# Substitutions in a minibinder against a Flavobacteriia HU domain protein

The target was an HU domain-containing protein from Flavobacteriia, possibly a single domain of it. Its site combined a largely hydrophobic surface of helices and strands with several charged side chains.

Target sequence: MSITFKVLPKKNPQDLLAPEKFYATAIAAGETDLERLATLISYQCTVTESDCLAVLTSLEHNIIGELGEGRIVKLGRLGNFQVGISSEGKVTSGEVTANAIKKSRILFRPGKKLRQFLKTAQFKKTS

Starting minibinder, 73 residues in three helices and their loops: SDLVEISPELVEAMAMFVRMEAEKTGASETIQKLAKLLQDQAKKLDDDEEDKLTRLAIKLAILYEIIEVRAES

In silico complex, binder last:
């Protein structure tokens, strides 16, 4: 695991008189995009019907690797992926160690067209 | 922020969107079959399969970019 983090103070928005607590915040190691990923994949696959799935799987593998390195993966038109972490709040920044991290997960920021689709989409249950 | 967790509902909506765009742009039979396969996989997953949901969302994002690039050429 090579996701780095920094420690930042945050005030309790529900009680501004309470002292600040310190939380772990993920640091992006850099950015990658679909064009860079397509270049990486071009050395791995030749295109046929089965190769389309192989290419997608290979690209997925590389994207997971980039996320594991703490990078924001920008996949252009559909959206962007990045790692999010949460931690216990600590009174001092020195108390925020890797042990204070409760979980990590992949988060997604929808792109413009997808956001428009989500706002107006009707989801129909099929039987 | 506009970052959201990757849920089964989100992945299904992404798959529906990608399939609609593939049909609208006249994508190849191969691309349309892949979009259908990914949607079918999304229907089988639930909330606690976060890794599988994430992988599927990534595949859908890649497929959508392919569809859009081909439509622009």
């Amino acid at each position: 695991m090579s996701i780095t983090f920094k420690v930042l103070p945050k005030k309790n928005p529900q009680d501004l008189l309470a002292p600040e607590k310190f939380y772990a915040t993920a640091i992006a190691a850099g950015e990658t995009d679909l064009e860079r990923l397509a270049t990486l994949i071009s050395y791995q696959c030749t295109v046929t019907e089965s190769d389309c799935l192989a290419v997608l799987t290979s690209l997925e593998h590389n994207i997971i690797g980039e996320l594991g390195e703490g990078r924001i993966v920008k996949l252009g038109r559909l959206g962007n992926f990045q790692v999010g972490i949460s931690s216990e709040g600590k009174v001092t920044s020195g108390e925020v160690t890797a042990n204070a991290i409760k979980k990590s997960r992949i988060l997604f920021r929808p792109g413009k067209k997808l956001r428009q689709f989500l706002k107006t989409a009707q989801f129909k249950k099929t039987s | 922020s506009d970052l959201v967790e990757i849920s089964p509902e989100l992945v299904e909506a992404m798959a529906m969107f990608v399939r609609m765009e593939a049909e609208k742009t006249g994508a190849s039979e191969t691309i349309q079959k892949l979009a259908k396969l990914l949607q079918d996989q999304a229907k089988k997953l639930d909330d606690d399969e976060e890794d599988k949901l994430t992988r599927l969302a990534i595949k859908l994002a890649i497929l959508y970019e392919i569809i859009e690039v081909r439509a622009e050429s």

All structures and binding effects here were computed rather than measured. Each mutant was compared with the parent sequence, meaning the best design up to that point.

## The N-terminal loop and helix 2

The model suggested that changing aspartate 2 to alanine enhanced recognition of the target. In the binder's N-terminal loop, Asp2 had formed a salt bridge with target Arg109, which alanine only grazed. New contacts elsewhere may have outweighed that loss: binder Ser1, Glu65 and Ile66 reached target Arg115, Ala38 and Ile41, respectively. Ala2 was kept.

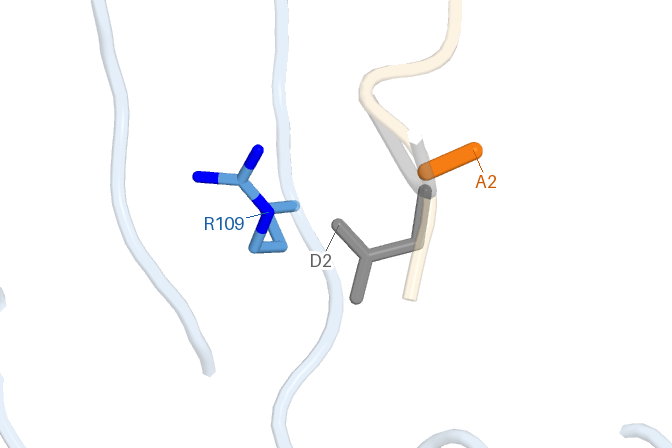
Aspartate 2 to alanine beside target Arg109, with the old side chain gray, the new one orange and target residues blue. Each close-up shows one of several predicted models, with close polar atoms joined by dashes; the text goes by what most predictions agree on, which may be fewer bonds.

For leucine 34 to valine, in helix 2, the predicted verdict was a gain. Valine retained leucine's contacts with target Cys52 and Leu53 and added target Glu49, which also paired with binder Lys33. The shorter side chain perhaps let the helix settle closer. Val34 joined the parent sequence.

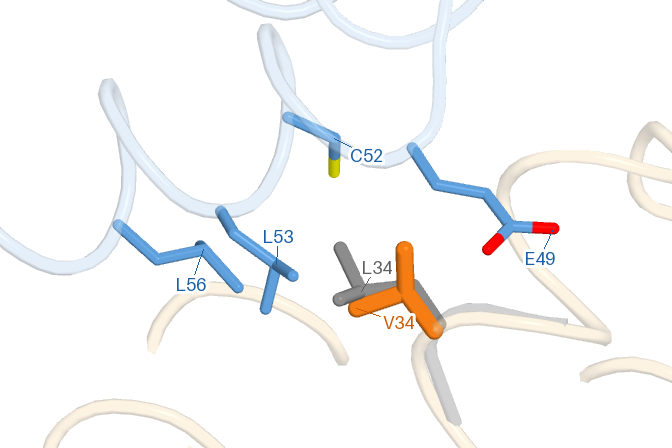
Leucine 34 to valine, with target Glu49, Cys52, Leu53 and Leu56.

## Helix 3 and the flanking contacts

The glutamate 50 to glutamine mutant was expected to bind far more weakly than the parent sequence and was dropped. Glu50, in helix 3, had only brushed target Arg105, yet the mutant could not be placed reliably. Its negative charge may have mattered, but so faint a contact did not explain the loss.

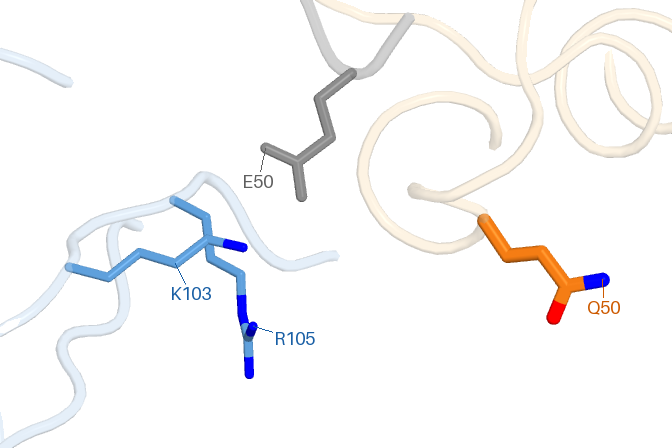
Glutamate 50 to glutamine, overlaid on the parent pose near target Lys103 and Arg105.

Modelling suggested that combining leucine 3 to asparagine, valine 34 to phenylalanine, leucine 63 to glutamine and glutamate 65 to threonine greatly hindered recognition. No convincing complex emerged, and the set was discarded. Binder Leu3 had rested on the target's strands, Glu65 had bonded to target Arg77, and binder Leu63 had made little contact. Phenylalanine may have crowded target Cys52 and Leu53, but no single substitution could be blamed.

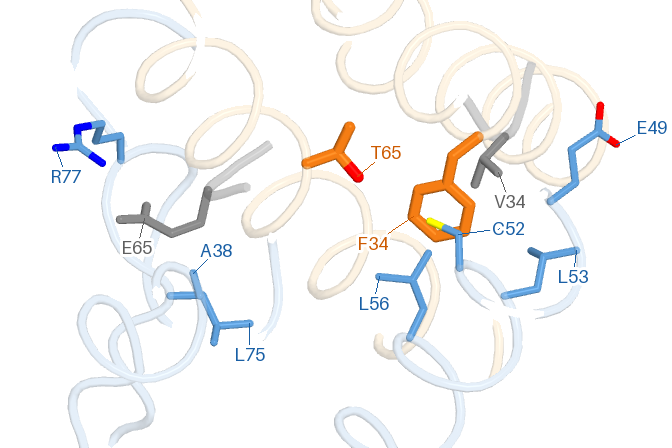
Glutamate 65 to threonine and valine 34 to phenylalanine, overlaid on the parent pose with target Ala38, Cys52, Leu53 and Arg77.

Isoleucine 31 to threonine drew a neutral prediction. This helix 2 position traded a glancing contact with target Cys45 for one with target Thr46, so little seemed to depend on it. Binder Ser1 and Arg70 lost contacts without evident cost, and Ile31 stayed.

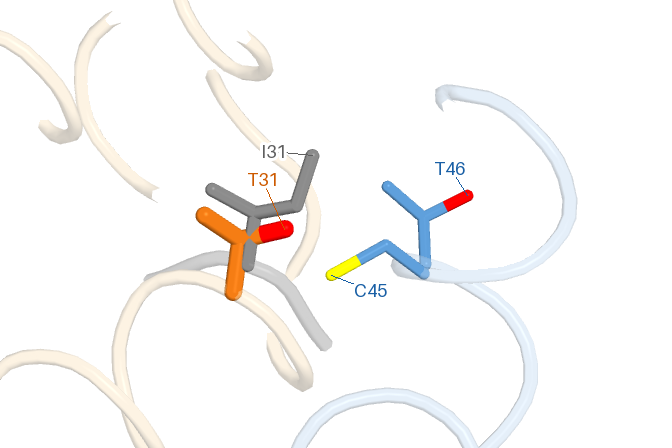
Isoleucine 31 to threonine beside target Cys45 and Thr46.

With glutamate 5 changed to aspartate, computed binding was on par with the parent sequence. Either acid reached from the N-terminal loop to form a salt bridge with target Arg105. The mutant was not adopted.

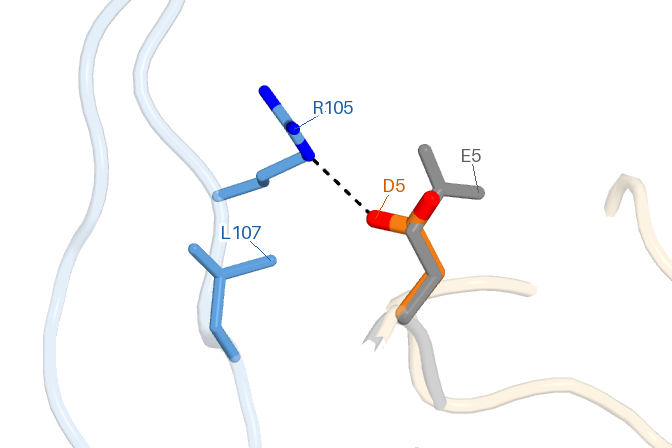
Glutamate 5 to aspartate, with target Arg105 and Leu107.

The model indicated that serine 73 to glutamine did not affect recognition. The binder's last residue went from no steady contact to skimming target Ser42, while binder Val18 met target Leu78. The parent sequence stood.

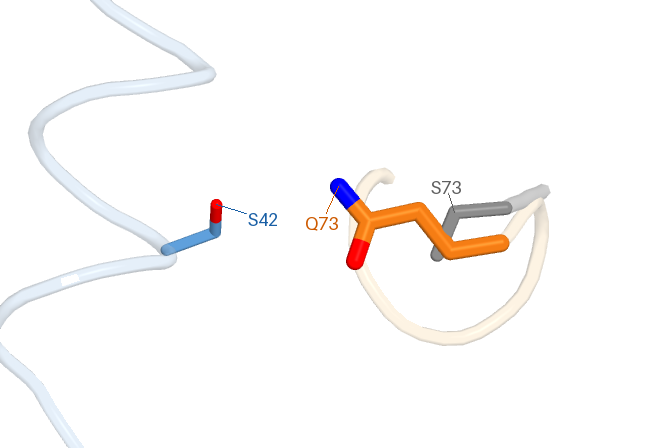
Serine 73 to glutamine near target Ser42.

For glutamate 72 to aspartate, the computed verdict was neutral. The shorter acid at the end of helix 3 preserved the salt bridge to target Arg77, although the one between binder Lys59 and target Glu60 disappeared. Glu72 was retained.

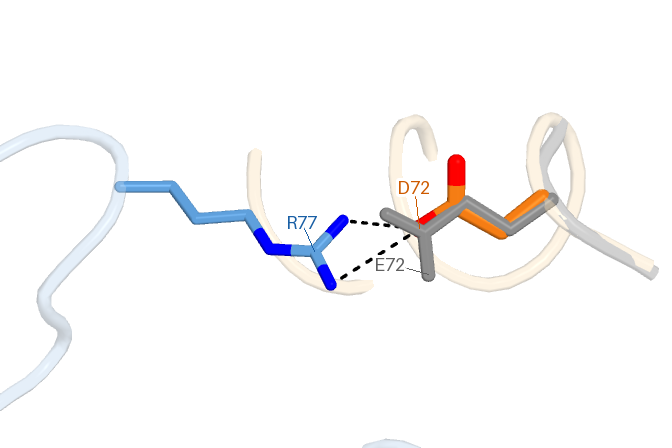
Glutamate 72 to aspartate beside target Arg77.

The glutamate 5 to serine mutant was predicted to bind about as well as the parent sequence and was set aside. Serine gave up the salt bridge and only brushed target Arg105 and Leu107, suggesting that this ion pair contributed little.

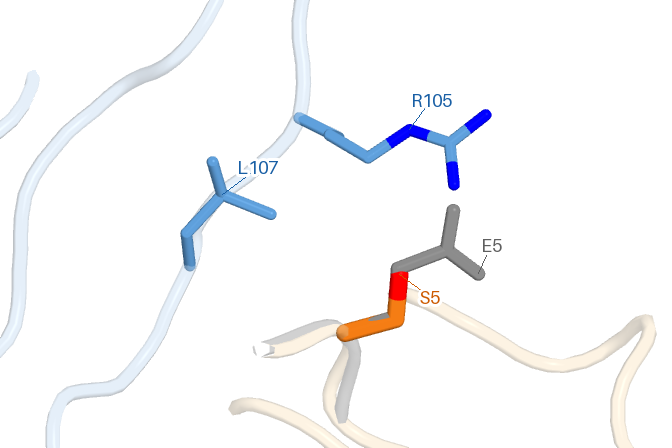
Glutamate 5 to serine, with target Arg105 and Leu107.

According to the model, isoleucine 6 to threonine, glutamate 50 to leucine and lysine 59 to glutamate together severely hindered recognition. The mutant had no dependable placement and was rejected. Binder Ile6 had nestled among target Phe81, Ile106 and Phe108, a poor setting for a polar residue, and an acid replacing Lys59 could repel target Glu60. Replacing binder Glu50 had already been costly alone, so any of the three might have contributed.

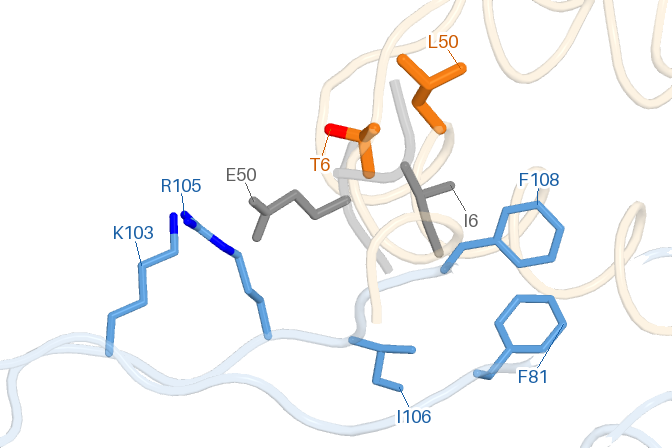
Isoleucine 6 to threonine and glutamate 50 to leucine, overlaid on the parent pose with target Phe81, Arg105, Ile106 and Phe108.

Glutamate 5 to aspartate, glutamate 65 to methionine and serine 73 to glutamine together gave a predicted gain. In helix 3, Glu65 had paired with target Arg77 but sat near the like charge of target Glu35. Methionine instead lay against target Leu34, Glu35, Ala38, Leu75 and Gly76. Binder Ser28, Thr30 and Ile31 gained contacts around target Cys45 and Thr46, while binder Lys33 and Arg70 lost polar ones.

Binder Asp5 and Gln73 behaved as they had individually, when each was neutral. That pointed to Met65, perhaps through better packing and less repulsion, though it was never tried alone. All three were carried forward.

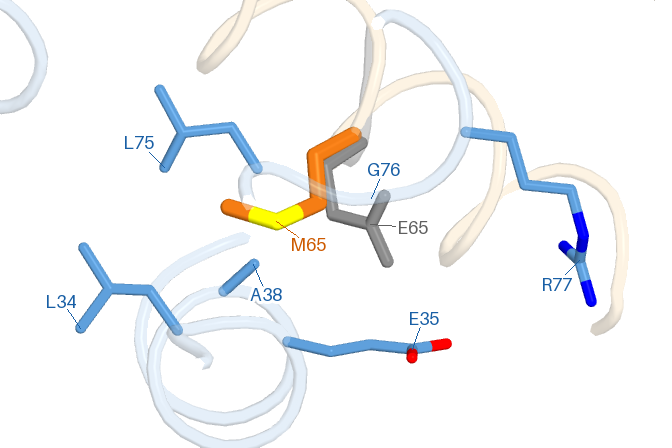
Glutamate 65 to methionine among target Leu34, Glu35, Ala38, Leu75, Gly76 and Arg77.

## The target-facing sides of the three helices

A mutant combining phenylalanine 17 to leucine, leucine 37 to glutamine, valine 69 to alanine and arginine 70 to glutamate had stronger modelled binding and became the parent sequence. In helix 1, Leu17 kept target Leu114 and Phe117 but released Leu78 and Lys113. Binder Leu10 and Met14 now reached target Leu114, and Ala13 reached target Phe117, as though the helix had reseated.

Binder Gln37 exchanged packing against target Leu53 for a hydrogen bond to Glu49. Binder position 69 shifted from target Thr39 to Ala38, and position 70 lost its hydrogen bond to target Ser42. The credit could not be divided among the four.

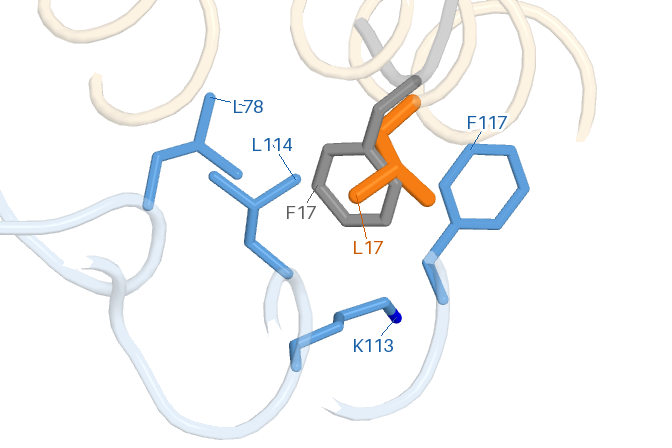
Phenylalanine 17 to leucine, with target Leu78, Lys113, Leu114 and Phe117.

The model suggested that alanine 61 to phenylalanine strongly hindered recognition. Alanine in helix 3 had fitted against target Leu75 and Phe81, and the ring added target Lys74 and Leu78. Despite touching more, it probably demanded too much room where the helix lay close to the target. Ala61 stayed.

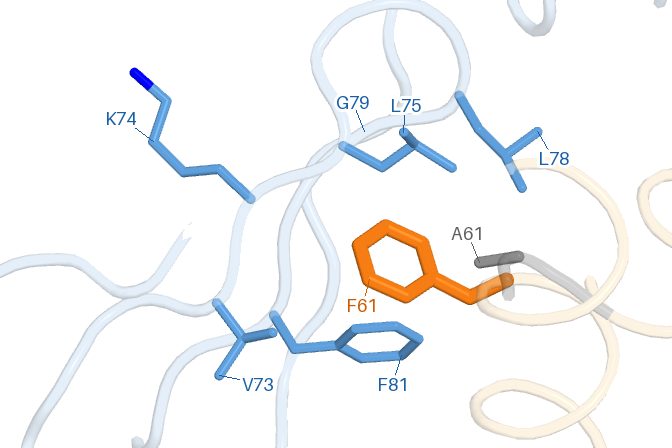
Alanine 61 to phenylalanine among target Lys74, Leu75, Leu78 and Phe81.

For isoleucine 58 to glycine, the predicted verdict was a large loss. Binder Ile58 had contacted target Glu60, Ile63, Ile64 and Phe81, and without it no trustworthy complex was found. Glycine likely left a cavity and may also have loosened helix 3. It was rejected.

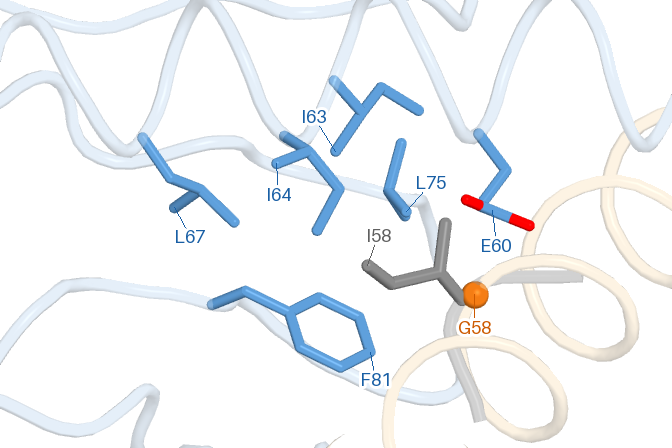
Isoleucine 58 to glycine, overlaid on the parent pose with target Glu60, Ile63, Ile64 and Phe81.

With alanine 2 to asparagine, methionine 16 to threonine and glutamine 37 to leucine, expected binding roughly matched the parent sequence, which was retained. Binder position 2 remained marginal, Thr16 still met target Phe117, and Leu37 returned from target Glu49 to Leu53. Unless opposing effects cancelled, the Gln37 hydrogen bond was dispensable.

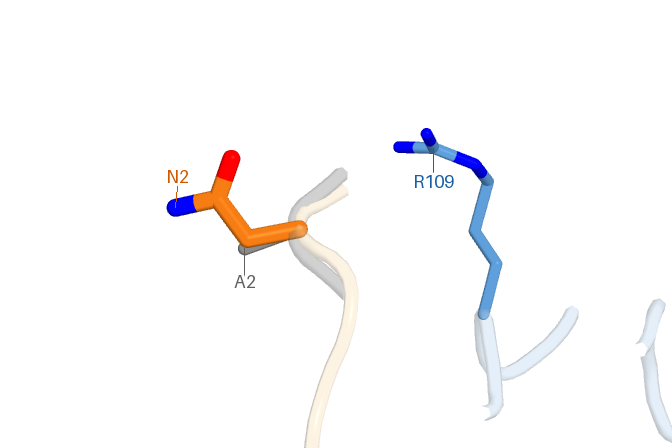
Alanine 2 to asparagine near target Arg109.

Modelling indicated that alanine 61 to lysine, leucine 63 to phenylalanine, alanine 69 to glutamate and glutamine 73 to isoleucine together sharply hindered recognition. The binder's placement became uncertain, and the set was dropped. Binder Ala69 had sat against target Ala38, while positions 63 and 73 had hardly engaged. A long, charged lysine beside target Leu75 and Phe81 would fit the crowding inferred for phenylalanine, but its effect was not isolated.

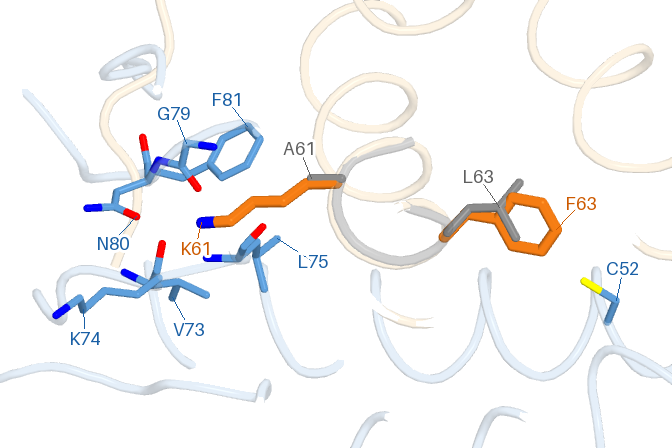
Alanine 61 to lysine and leucine 63 to phenylalanine, overlaid on the parent pose with target Cys52, Lys74, Leu75 and Phe81.

Lysine 59 to tryptophan was computed to be a large loss and was not kept. Lysine in helix 3 had lain along target Leu56 and formed a salt bridge with Glu60. Tryptophan hydrogen-bonded to target Glu60 and reached Gly30, Asp33 and Leu34, while binder Leu10, Ser28 and Thr30 lost packing elsewhere. Since that salt bridge had earlier vanished harmlessly, the ring's bulk may have mattered more than the missing charge.

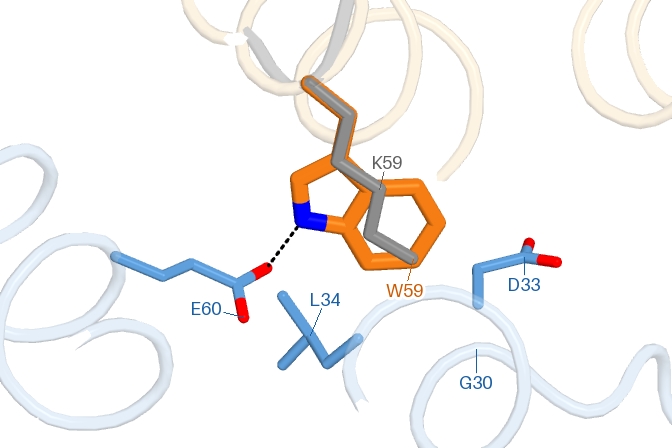
Lysine 59 to tryptophan, with the old binder overlaid on the new pose near target Gly30, Asp33, Leu34 and Glu60.

## The whole interface

The best design carried Ala2, Asp5, Leu17, Val34, Gln37, Met65, Ala69, Glu70 and Gln73. It was predicted to bind far better than the starting design, with a confidently modelled interface.

Final sequence: SALVDISPELVEAMAMLVRMEAEKTGASETIQKVAKQLQDQAKKLDDDEEDKLTRLAIKLAILYMIIEAEAEQ

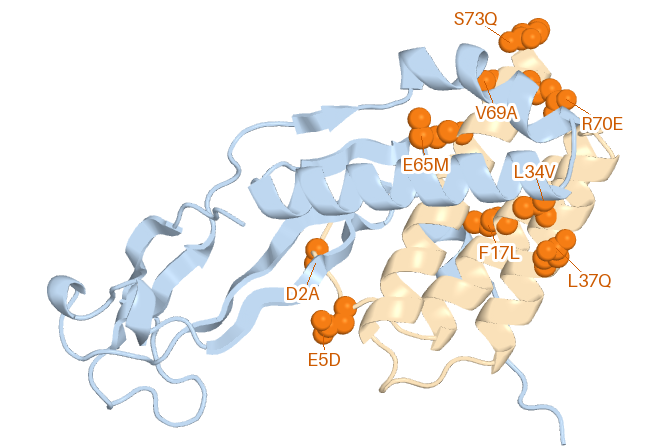
The final complex, with the target pale blue, the binder pale orange and side chains that differ from the start as orange spheres.

Overall, the predictions favored a closely fitting hydrophobic face on binder helix 3: a substantial aliphatic residue at 58, a small one at 61 and probably an uncharged, flexible one at 65, supported by Ile62 and Lys59. The favored models also placed binder Val4 and Ile6 against target Phe108, aliphatic helix 1 residues against target Leu114 and Phe117, and a compact Val34 against target Cys52 and Leu53.

Salt bridges from binder positions 2 and 5 appeared optional, and positions 31, 72 and 73 tolerated the substitutions tried. The predictions argued against bulk at 61, glycine at 58, tryptophan at 59 and, for reasons the contacts left unclear, removing the acid at 50.